# Mutating a nanobody against an AbiEii/AbiGii family toxin

A valine on one of the target's helices sits in the middle of this site, with the nanobody's aromatic side chains gathered around it. The target is a nucleotidyl transferase AbiEii/AbiGii toxin family protein from the Terrabacteria group, and the binder is a 122-residue VHH. Every complex here is a model, and every binding outcome is a prediction drawn from those models.

Target sequence: MAESKLLLQQKALQDEASEVADELRLYELLSQAGEPVRVGSSALGLMVWRDLDMTVKCSRLNQQLTAQIASELMLHAGVRELKFINDTGVYNTDPAYPDGLYIGLKYKSQRGKEWKMDIWFVDEPERQPDLKHIVTMPEQLTQERREAILQIKSDWASRDEYGKTVRSYDIYTAVLEENIRTPEQFQAWLGQRSMNKE

Starting nanobody: EVQLVESGGRLVRTGGSLRLSCAASGRTSSIIFTGWFRQAPGKEREVVAAIFSSGDFTWHADFVKGRFTISRDNAKNTVYLQMNSLKPEDTAVYYCAAYVYRPSADSPVLYWGQGTQVTVSS

Predicted complex (target, then binder):
Amino acid sequence: MAESKLLLQQKALQDEASEVADELRLYELLSQAGEPVRVGSSALGLMVWRDLDMTVKCSRLNQQLTAQIASELMLHAGVRELKFINDTGVYNTDPAYPDGLYIGLKYKSQRGKEWKMDIWFVDEPERQPDLKHIVTMPEQLTQERREAILQIKSDWASRDEYGKTVRSYDIYTAVLEENIRTPEQFQAWLGQRSMNKE
Amino acid sequence: EVQLVESGGRLVRTGGSLRLSCAASGRTSSIIFTGWFRQAPGKEREVVAAIFSSGDFTWHADFVKGRFTISRDNAKNTVYLQMNSLKPEDTAVYYCAAYVYRPSADSPVLYWGQGTQVTVSS
């Protein structure tokens, strides 16, 4: 445990994520729309790079208020890019996900580091997969499994498929459900899964 | 650093109701969510429901939707699981757990209560 560089790097990233949230006053701003919850790798203790993901549980989706929050974020000195997506009603074409409003940020922190942030606003939080994951995964994350996930994520982080056809949750599924432990095993697992999906 | 004490587990008939309680003490401001998990004999432990520290946000597993409701009394630092329409399949040890995110820790951690037995008879 004390000798794992990936666990130490994860801890450092996790501390930095908290600093970035404070720099942007993120919880205060998002609380205007609902109840913000940290999700994804920073909530699970599985960070390998500078991503901070949030879900905001809203009583009702409010695009006007979401736009006001986006404009406040946009004016912060370190925010280089902001993306808004309306994924409600006819725009939400994936039945596995609830209606949502999305703010994506690229933010250069006070430490001079580039951060990516995905913020989803939902009013059906029980259908949001990232919230389900932070409730269901922690009990399954032994130190061995955590180290395997970090190793596979670190190896795959630079590959073109990552973030496109291969997502973090594919790695989590492989390790937690299929007992995969190494990047080589993960590669083989992906090959088998692709053949089976045809 | 977070202590959880469950109570309320007992024998109940199919179709009956039961309320479980989980009293939290210690550094409760660090809790991300408090949840109920259950473990039936010979099965893996599974999450039943969770309530996030922000108060109004709850999550329920599909197998208990419409029957179980998680709730919180902030004045008592207590989380409840109201269990209605109980089935023999609900027989398990029910555990309260708190998921705690701390800036000083290597990763977030679950703290567990001791468990309370719920038995649903035919």

Numbering runs sequentially along each chain, without an antibody scheme. The valine is target V135, surrounded by binder F33, A50, F52 and W59. The binder's framework meets target E139, while CDR3 runs from target P138 past A43 to Q10. Each mutant is built on and compared with the reference, the best design so far, which at first is the starting nanobody.

## Y99M

Binder Y99, in CDR3, rests against target P138 and hydrogen-bonds to the backbone of target A43. With Y99M, the binder likely ranks far below the reference. The mutant cannot be placed reliably on the target. Methionine has neither the hydroxyl nor the rigid ring, but we cannot tell from this which loss matters.

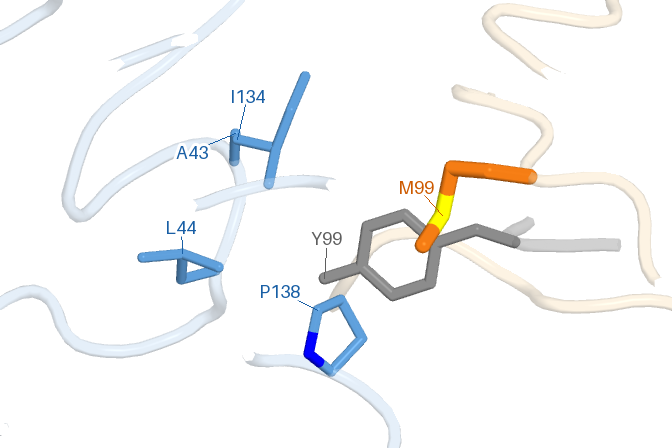
Y99M, with the old side chain in gray, the new one in orange, and target A43, L44, I134 and P138 in blue. The close-ups each come from a single predicted structure, whose polar contacts are dashed; the description keeps to bonds found in a majority of the models.

## Y99N

Here a short amide replaces the same tyrosine between target A43 and P138. Relative to the reference, Y99N is predicted to bind worse. N99 makes no lasting contact, and CDR2 shifts, with binder F52 and F57 leaving target V37 and binder S53 gaining a hydrogen bond to target E35. Asparagine is plausibly too short and polar to cover the proline.

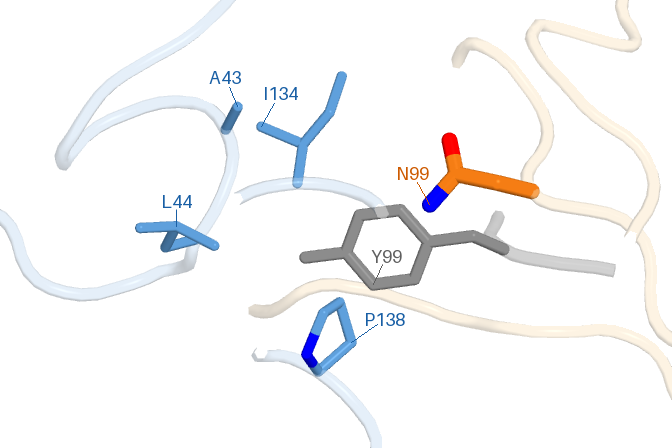
Y99N beside target A43, L44, I134 and P138.

## W59N

Binder W59, in CDR2, lies across target K132 and V135. Once W59N is introduced, the predicted interaction weakens sharply. No dependable arrangement of the complex emerges. My inference is that this face of the helix needs more nonpolar surface than asparagine offers.

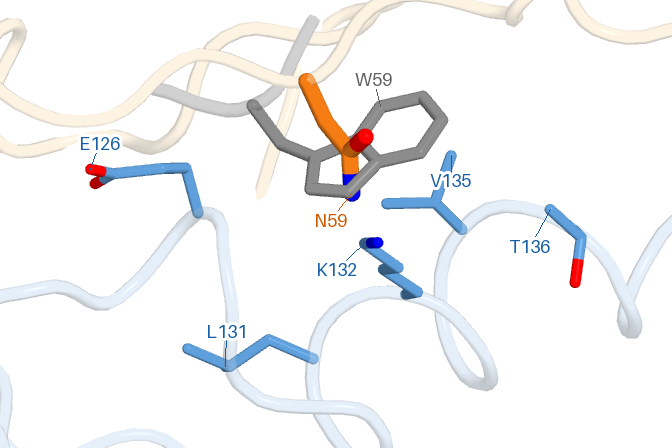
W59N with target E126, L131, K132, V135 and T136.

## A50R

The methyl group of binder A50, also in CDR2, touches target V135. With A50R, the binder likely falls far below the reference. Its position on the target becomes uncertain. Presumably a long, charged side chain finds no room among the aromatics enclosing the valine.

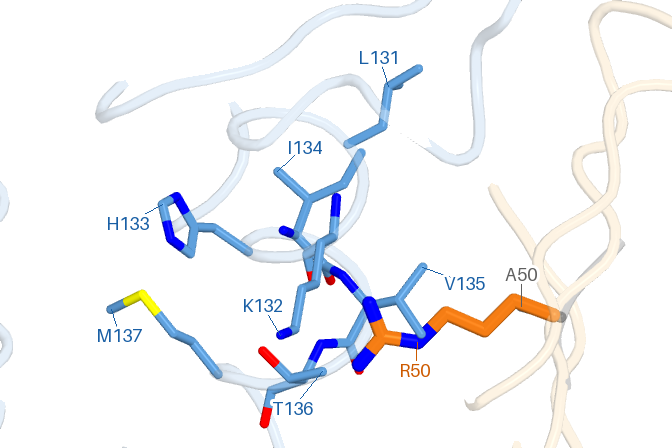
A50R laid onto the earlier design's pose, with target residues L131 through M137.

## S107Y

Binder S107, in CDR3, only grazes target Q10, Q14 and R146. Relative to the reference, S107Y is expected to bind better. The tyrosine reaches target L7, G45 and R146, apparently filling space that serine leaves open. Elsewhere, binder W59 picks up target T136, while binder D56 loses its hydrogen bond to target K57 and binder F57 leaves target V37. This mutant becomes the reference.

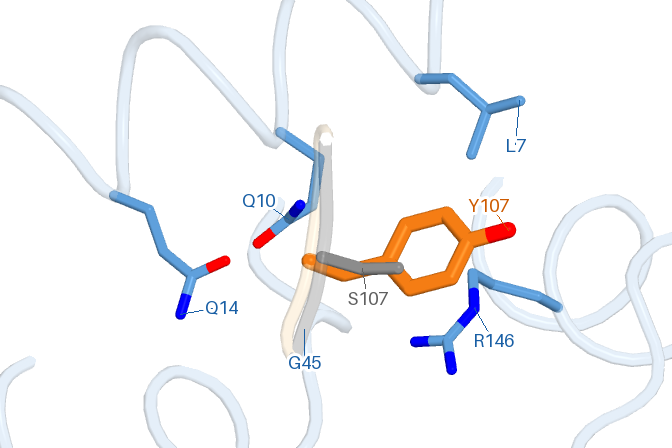
S107Y among target L7, Q10, Q14, G45 and R146.

## Y99R

Binder Y99 still bridges target P138 and the A43 backbone. Once Y99R is introduced, the modelled interaction becomes much weaker. There is no trustworthy pose to inspect, but a charged group is probably costly against the nonpolar proline ring.

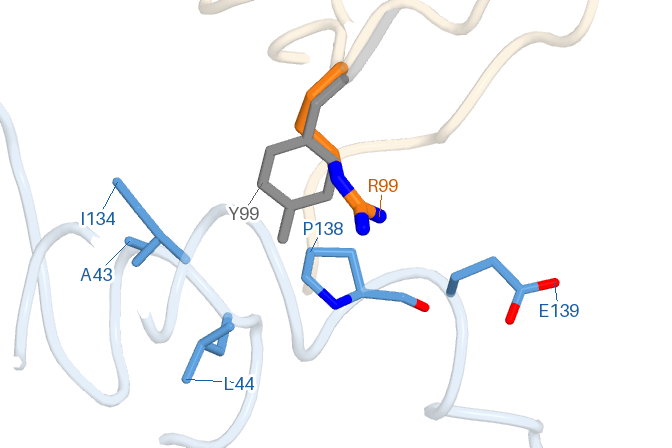
Y99R laid onto the earlier design's pose, near target A43, L44, I134, P138 and E139.

## L110V

Binder L110, late in CDR3, sits against target P138 and E139. With L110V, the binder likely ranks far beneath the reference. The model settles on no clear binding mode. Valine is shorter and branches next to the backbone, so it may fail to reach the surface that leucine covers.

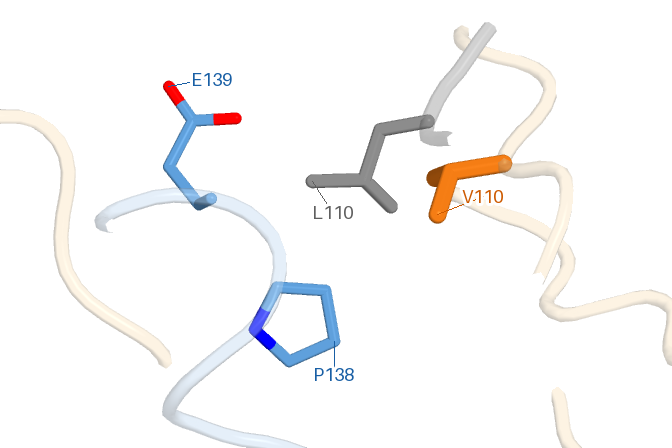
L110V next to target P138 and E139.

## L110F

An aromatic ring now takes the place of that leucine on target P138 and E139. Relative to the reference, L110F is predicted to bind much worse. F110 keeps both contacts, but the loop adjusts: binder Y107 leaves target L7, and binder D106 trades its backbone hydrogen bond to target Q10 for a salt bridge with target K11. Together with the valine result, this suggests that the position demands a particular shape as well as hydrophobicity.

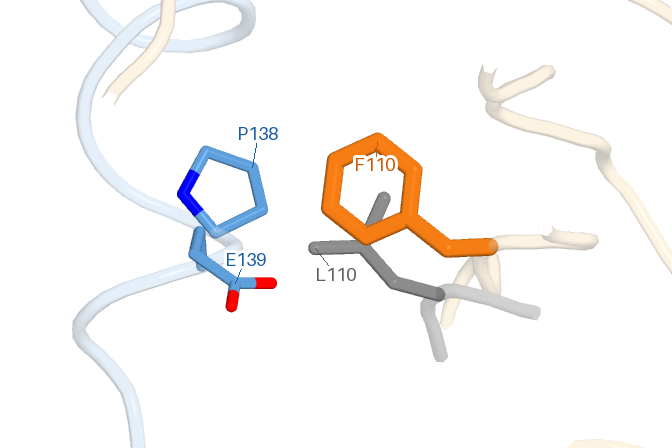
L110F next to target P138 and E139.

## Y107E

Binder Y107 contacts target L7, G45 and R146. Once Y107E is introduced, the interaction is predicted to weaken greatly. The glutamate merely brushes target K11 and forms no salt bridge with R146, and binder D106 loses its hydrogen bond to target Q10. The patch seems to prefer a broad ring to a complementary charge.

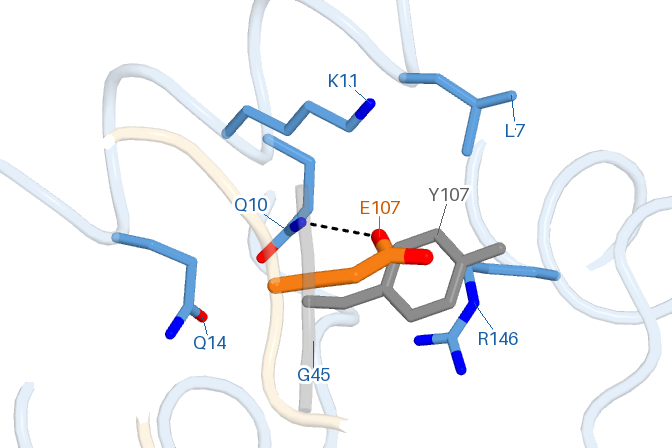
Y107E with target L7, Q10, K11, Q14, G45 and R146.

## D106G

Binder D106, in CDR3, hydrogen-bonds through its backbone to target Q10, and its side chain lies against target K11, close to target E3. With D106G, the binder likely ranks above the reference. Glycine keeps the backbone bond while removing a negative charge near E3. Relief of that repulsion may explain the gain, though extra backbone freedom could also help. The reference is now S107Y+D106G.

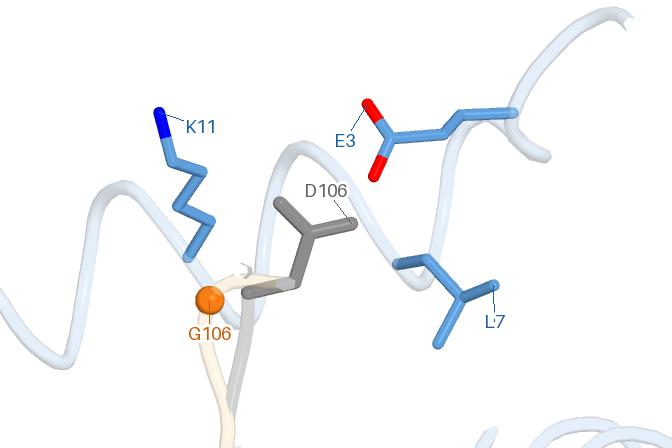
D106G near target E3, L7 and K11.

## Y99L

In this reference, binder Y99 retains its contacts with target P138 and the A43 backbone. Y99L is expected to bind about as well as the reference. Leucine stays on P138 without the hydrogen bond, and binder F33, Y101 and P108 gain contacts with target I134, Q14 and L44, respectively.

The hydroxyl thus looks dispensable, at least in this background, provided a well-fitting nonpolar group covers the proline. Methionine's poor showing may reflect its flexibility or the earlier background. The reference keeps Y99.

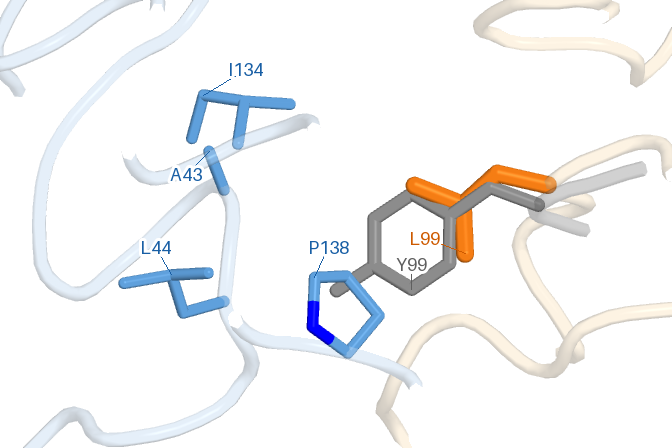
Y99L beside target A43, L44, I134 and P138.

## P108N

Binder P108, in CDR3, makes only glancing contact with target A43, L44, G45 and R146. Once P108N is introduced, the computed interaction weakens severely. N108 does gain a hydrogen bond to the backbone of target A43, but binder R45 no longer lies snugly against target E139. I suspect that proline mainly holds the loop in shape, a role that an added hydrogen bond cannot replace.

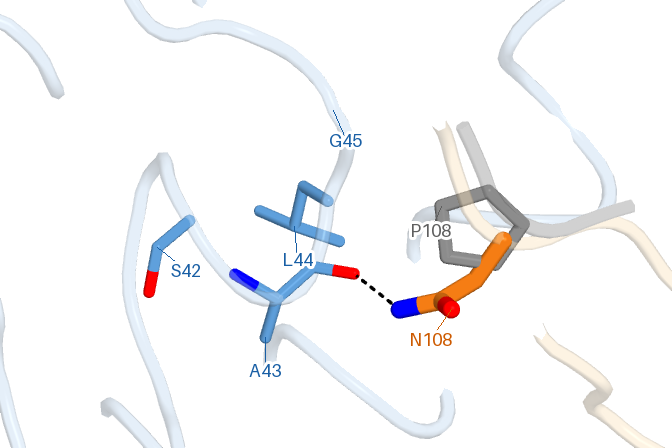
P108N alongside target S42, A43, L44 and G45.

## F57T

Binder F57, in CDR2, leans on target K57, P125 and L131. With F57T, the binder likely outranks the reference. Threonine stays against target K57 and hydrogen-bonds to target E35 through both backbone and side chain, while binder F52 takes up the contact with target L131. A small hydroxyl-bearing residue appears to suit these charged strand residues, even though binder D56 now sits near the like charge of target E35. The reference becomes S107Y+D106G+F57T.

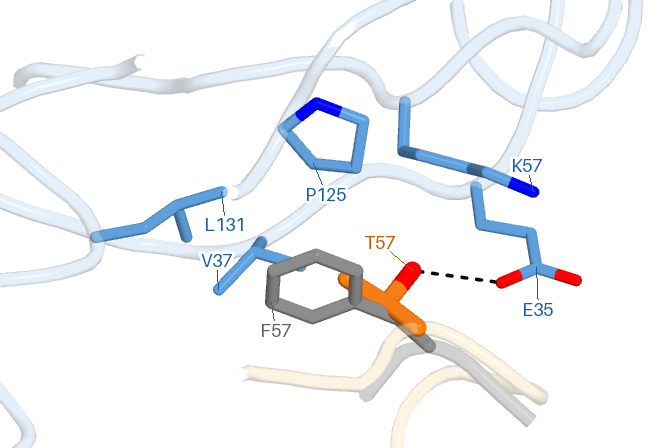
F57T with target E35, V37, K57, P125 and L131.

## W59I

Binder W59 now spans target E126, K132, V135 and T136. Relative to the reference, W59I is predicted to bind about the same. Isoleucine touches target L131 and V135, and binder F37 loses contact with target E139. Set beside W59N, this suggests that nonpolar cover for V135 matters more than the indole itself. W59 stays in the reference.

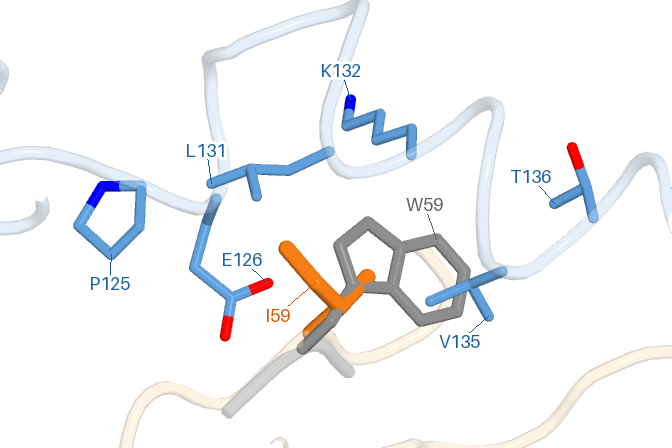
W59I with target P125, E126, L131, K132, V135 and T136.

## F33D

Binder F33, in CDR1, presses on target V135. Once F33D is introduced, the predicted interaction weakens drastically. The complex is too uncertain for its contacts to be read. A carboxylate against valine would probably shed water without finding a polar partner.

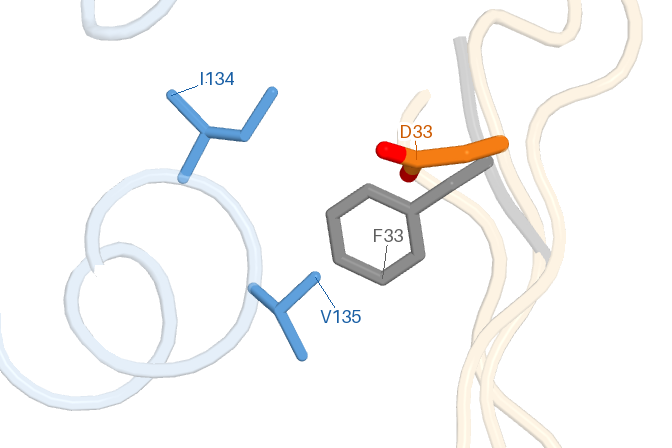
F33D laid onto the earlier design's pose, by target I134 and V135.

## G106H

Binder G106 holds target Q10 through a backbone hydrogen bond. With G106H, the binder likely ranks below the reference. Histidine contacts target K11 and hydrogen-bonds to target D15, but the Q10 bond is gone. Binder F52 also leaves target V37, and binder D56 loses a backbone bond to target E35. Since both aspartate and histidine trail glycine, the loop may simply sit best with no side chain here.

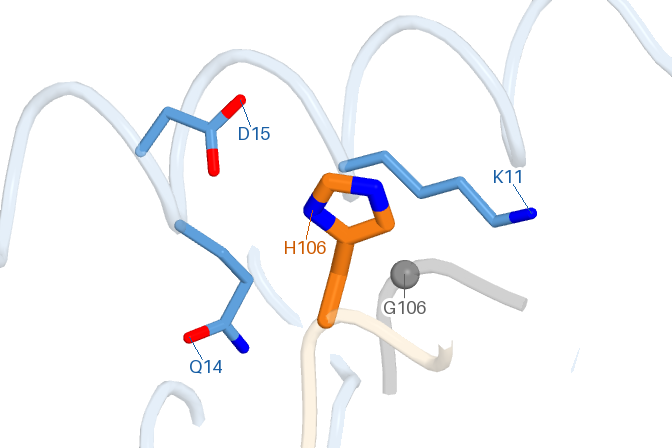
G106H near target K11, Q14 and D15.

## Y107E in the D106G+F57T background

Binder Y107 now rests chiefly on target R146. Relative to this reference, Y107E is expected to bind worse. Glutamate also lies against R146, again without a salt bridge, and binder T57 gains contact with target P125. These contacts do not explain the drop, although its direction agrees with the earlier, larger loss from the same mutation.

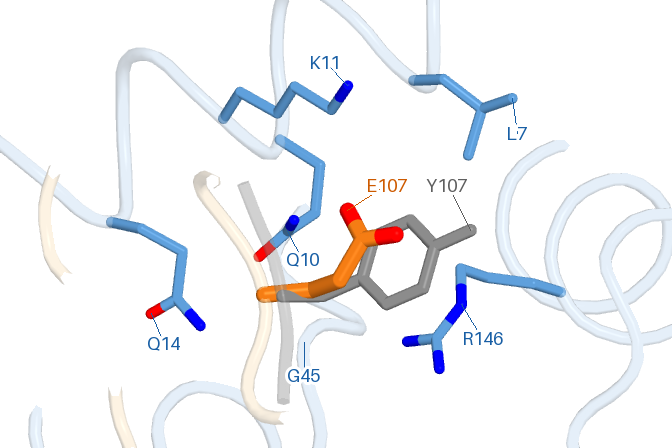
Y107E among target L7, Q10, K11, Q14, G45 and R146.

## The best design: S107Y+D106G+F57T

The best design of the series carries S107Y+D106G+F57T. It is predicted to bind far better than the starting nanobody, and its interface is modelled with confidence.

Final sequence: EVQLVESGGRLVRTGGSLRLSCAASGRTSSIIFTGWFRQAPGKEREVVAAIFSSGDTTWHADFVKGRFTISRDNAKNTVYLQMNSLKPEDTAVYYCAAYVYRPSAGYPVLYWGQGTQVTVSS

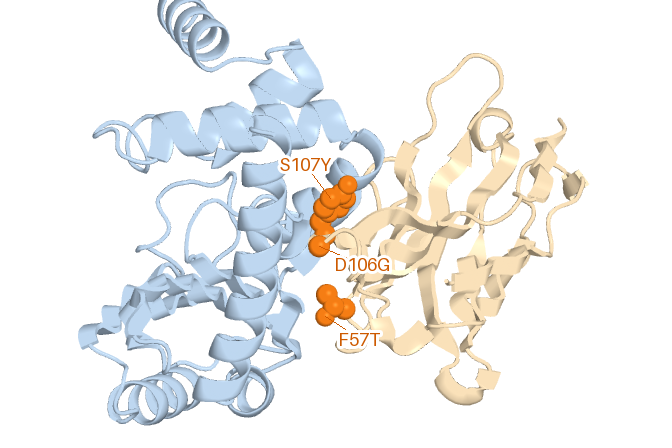
The whole final complex, with the target in pale blue, the binder in pale orange and the side chains that differ from the start as orange spheres.

## What this target wants from a binder

The predictions favor a nonpolar enclosure for target V135, formed by binder F33, A50, F52 and W59. Isoleucine can stand in at binder position 59, but asparagine there, aspartate at 33 and arginine at 50 are all strongly disfavored. Next to target E35 and K57 the preference turns polar, and a hydrogen-bonding threonine at binder position 57 is favored over phenylalanine.

Around target P138, the models reward close fit. That means tyrosine or leucine at binder position 99, avoiding methionine, asparagine and arginine, and leucine at 110, avoiding both the smaller valine and the larger phenylalanine. Binder F37, R45 and W112 meet target E139, with R45 forming a salt bridge, although no mutant tests them.

For the rest of CDR3, the predictions favor glycine at 106 with its backbone bonded to target Q10, tyrosine at 107 against target R146, and proline at 108. Acidic side chains at 106 and 107 are best avoided despite the target's nearby basic residues, as is giving up the glycine or proline for a new side-chain hydrogen bond.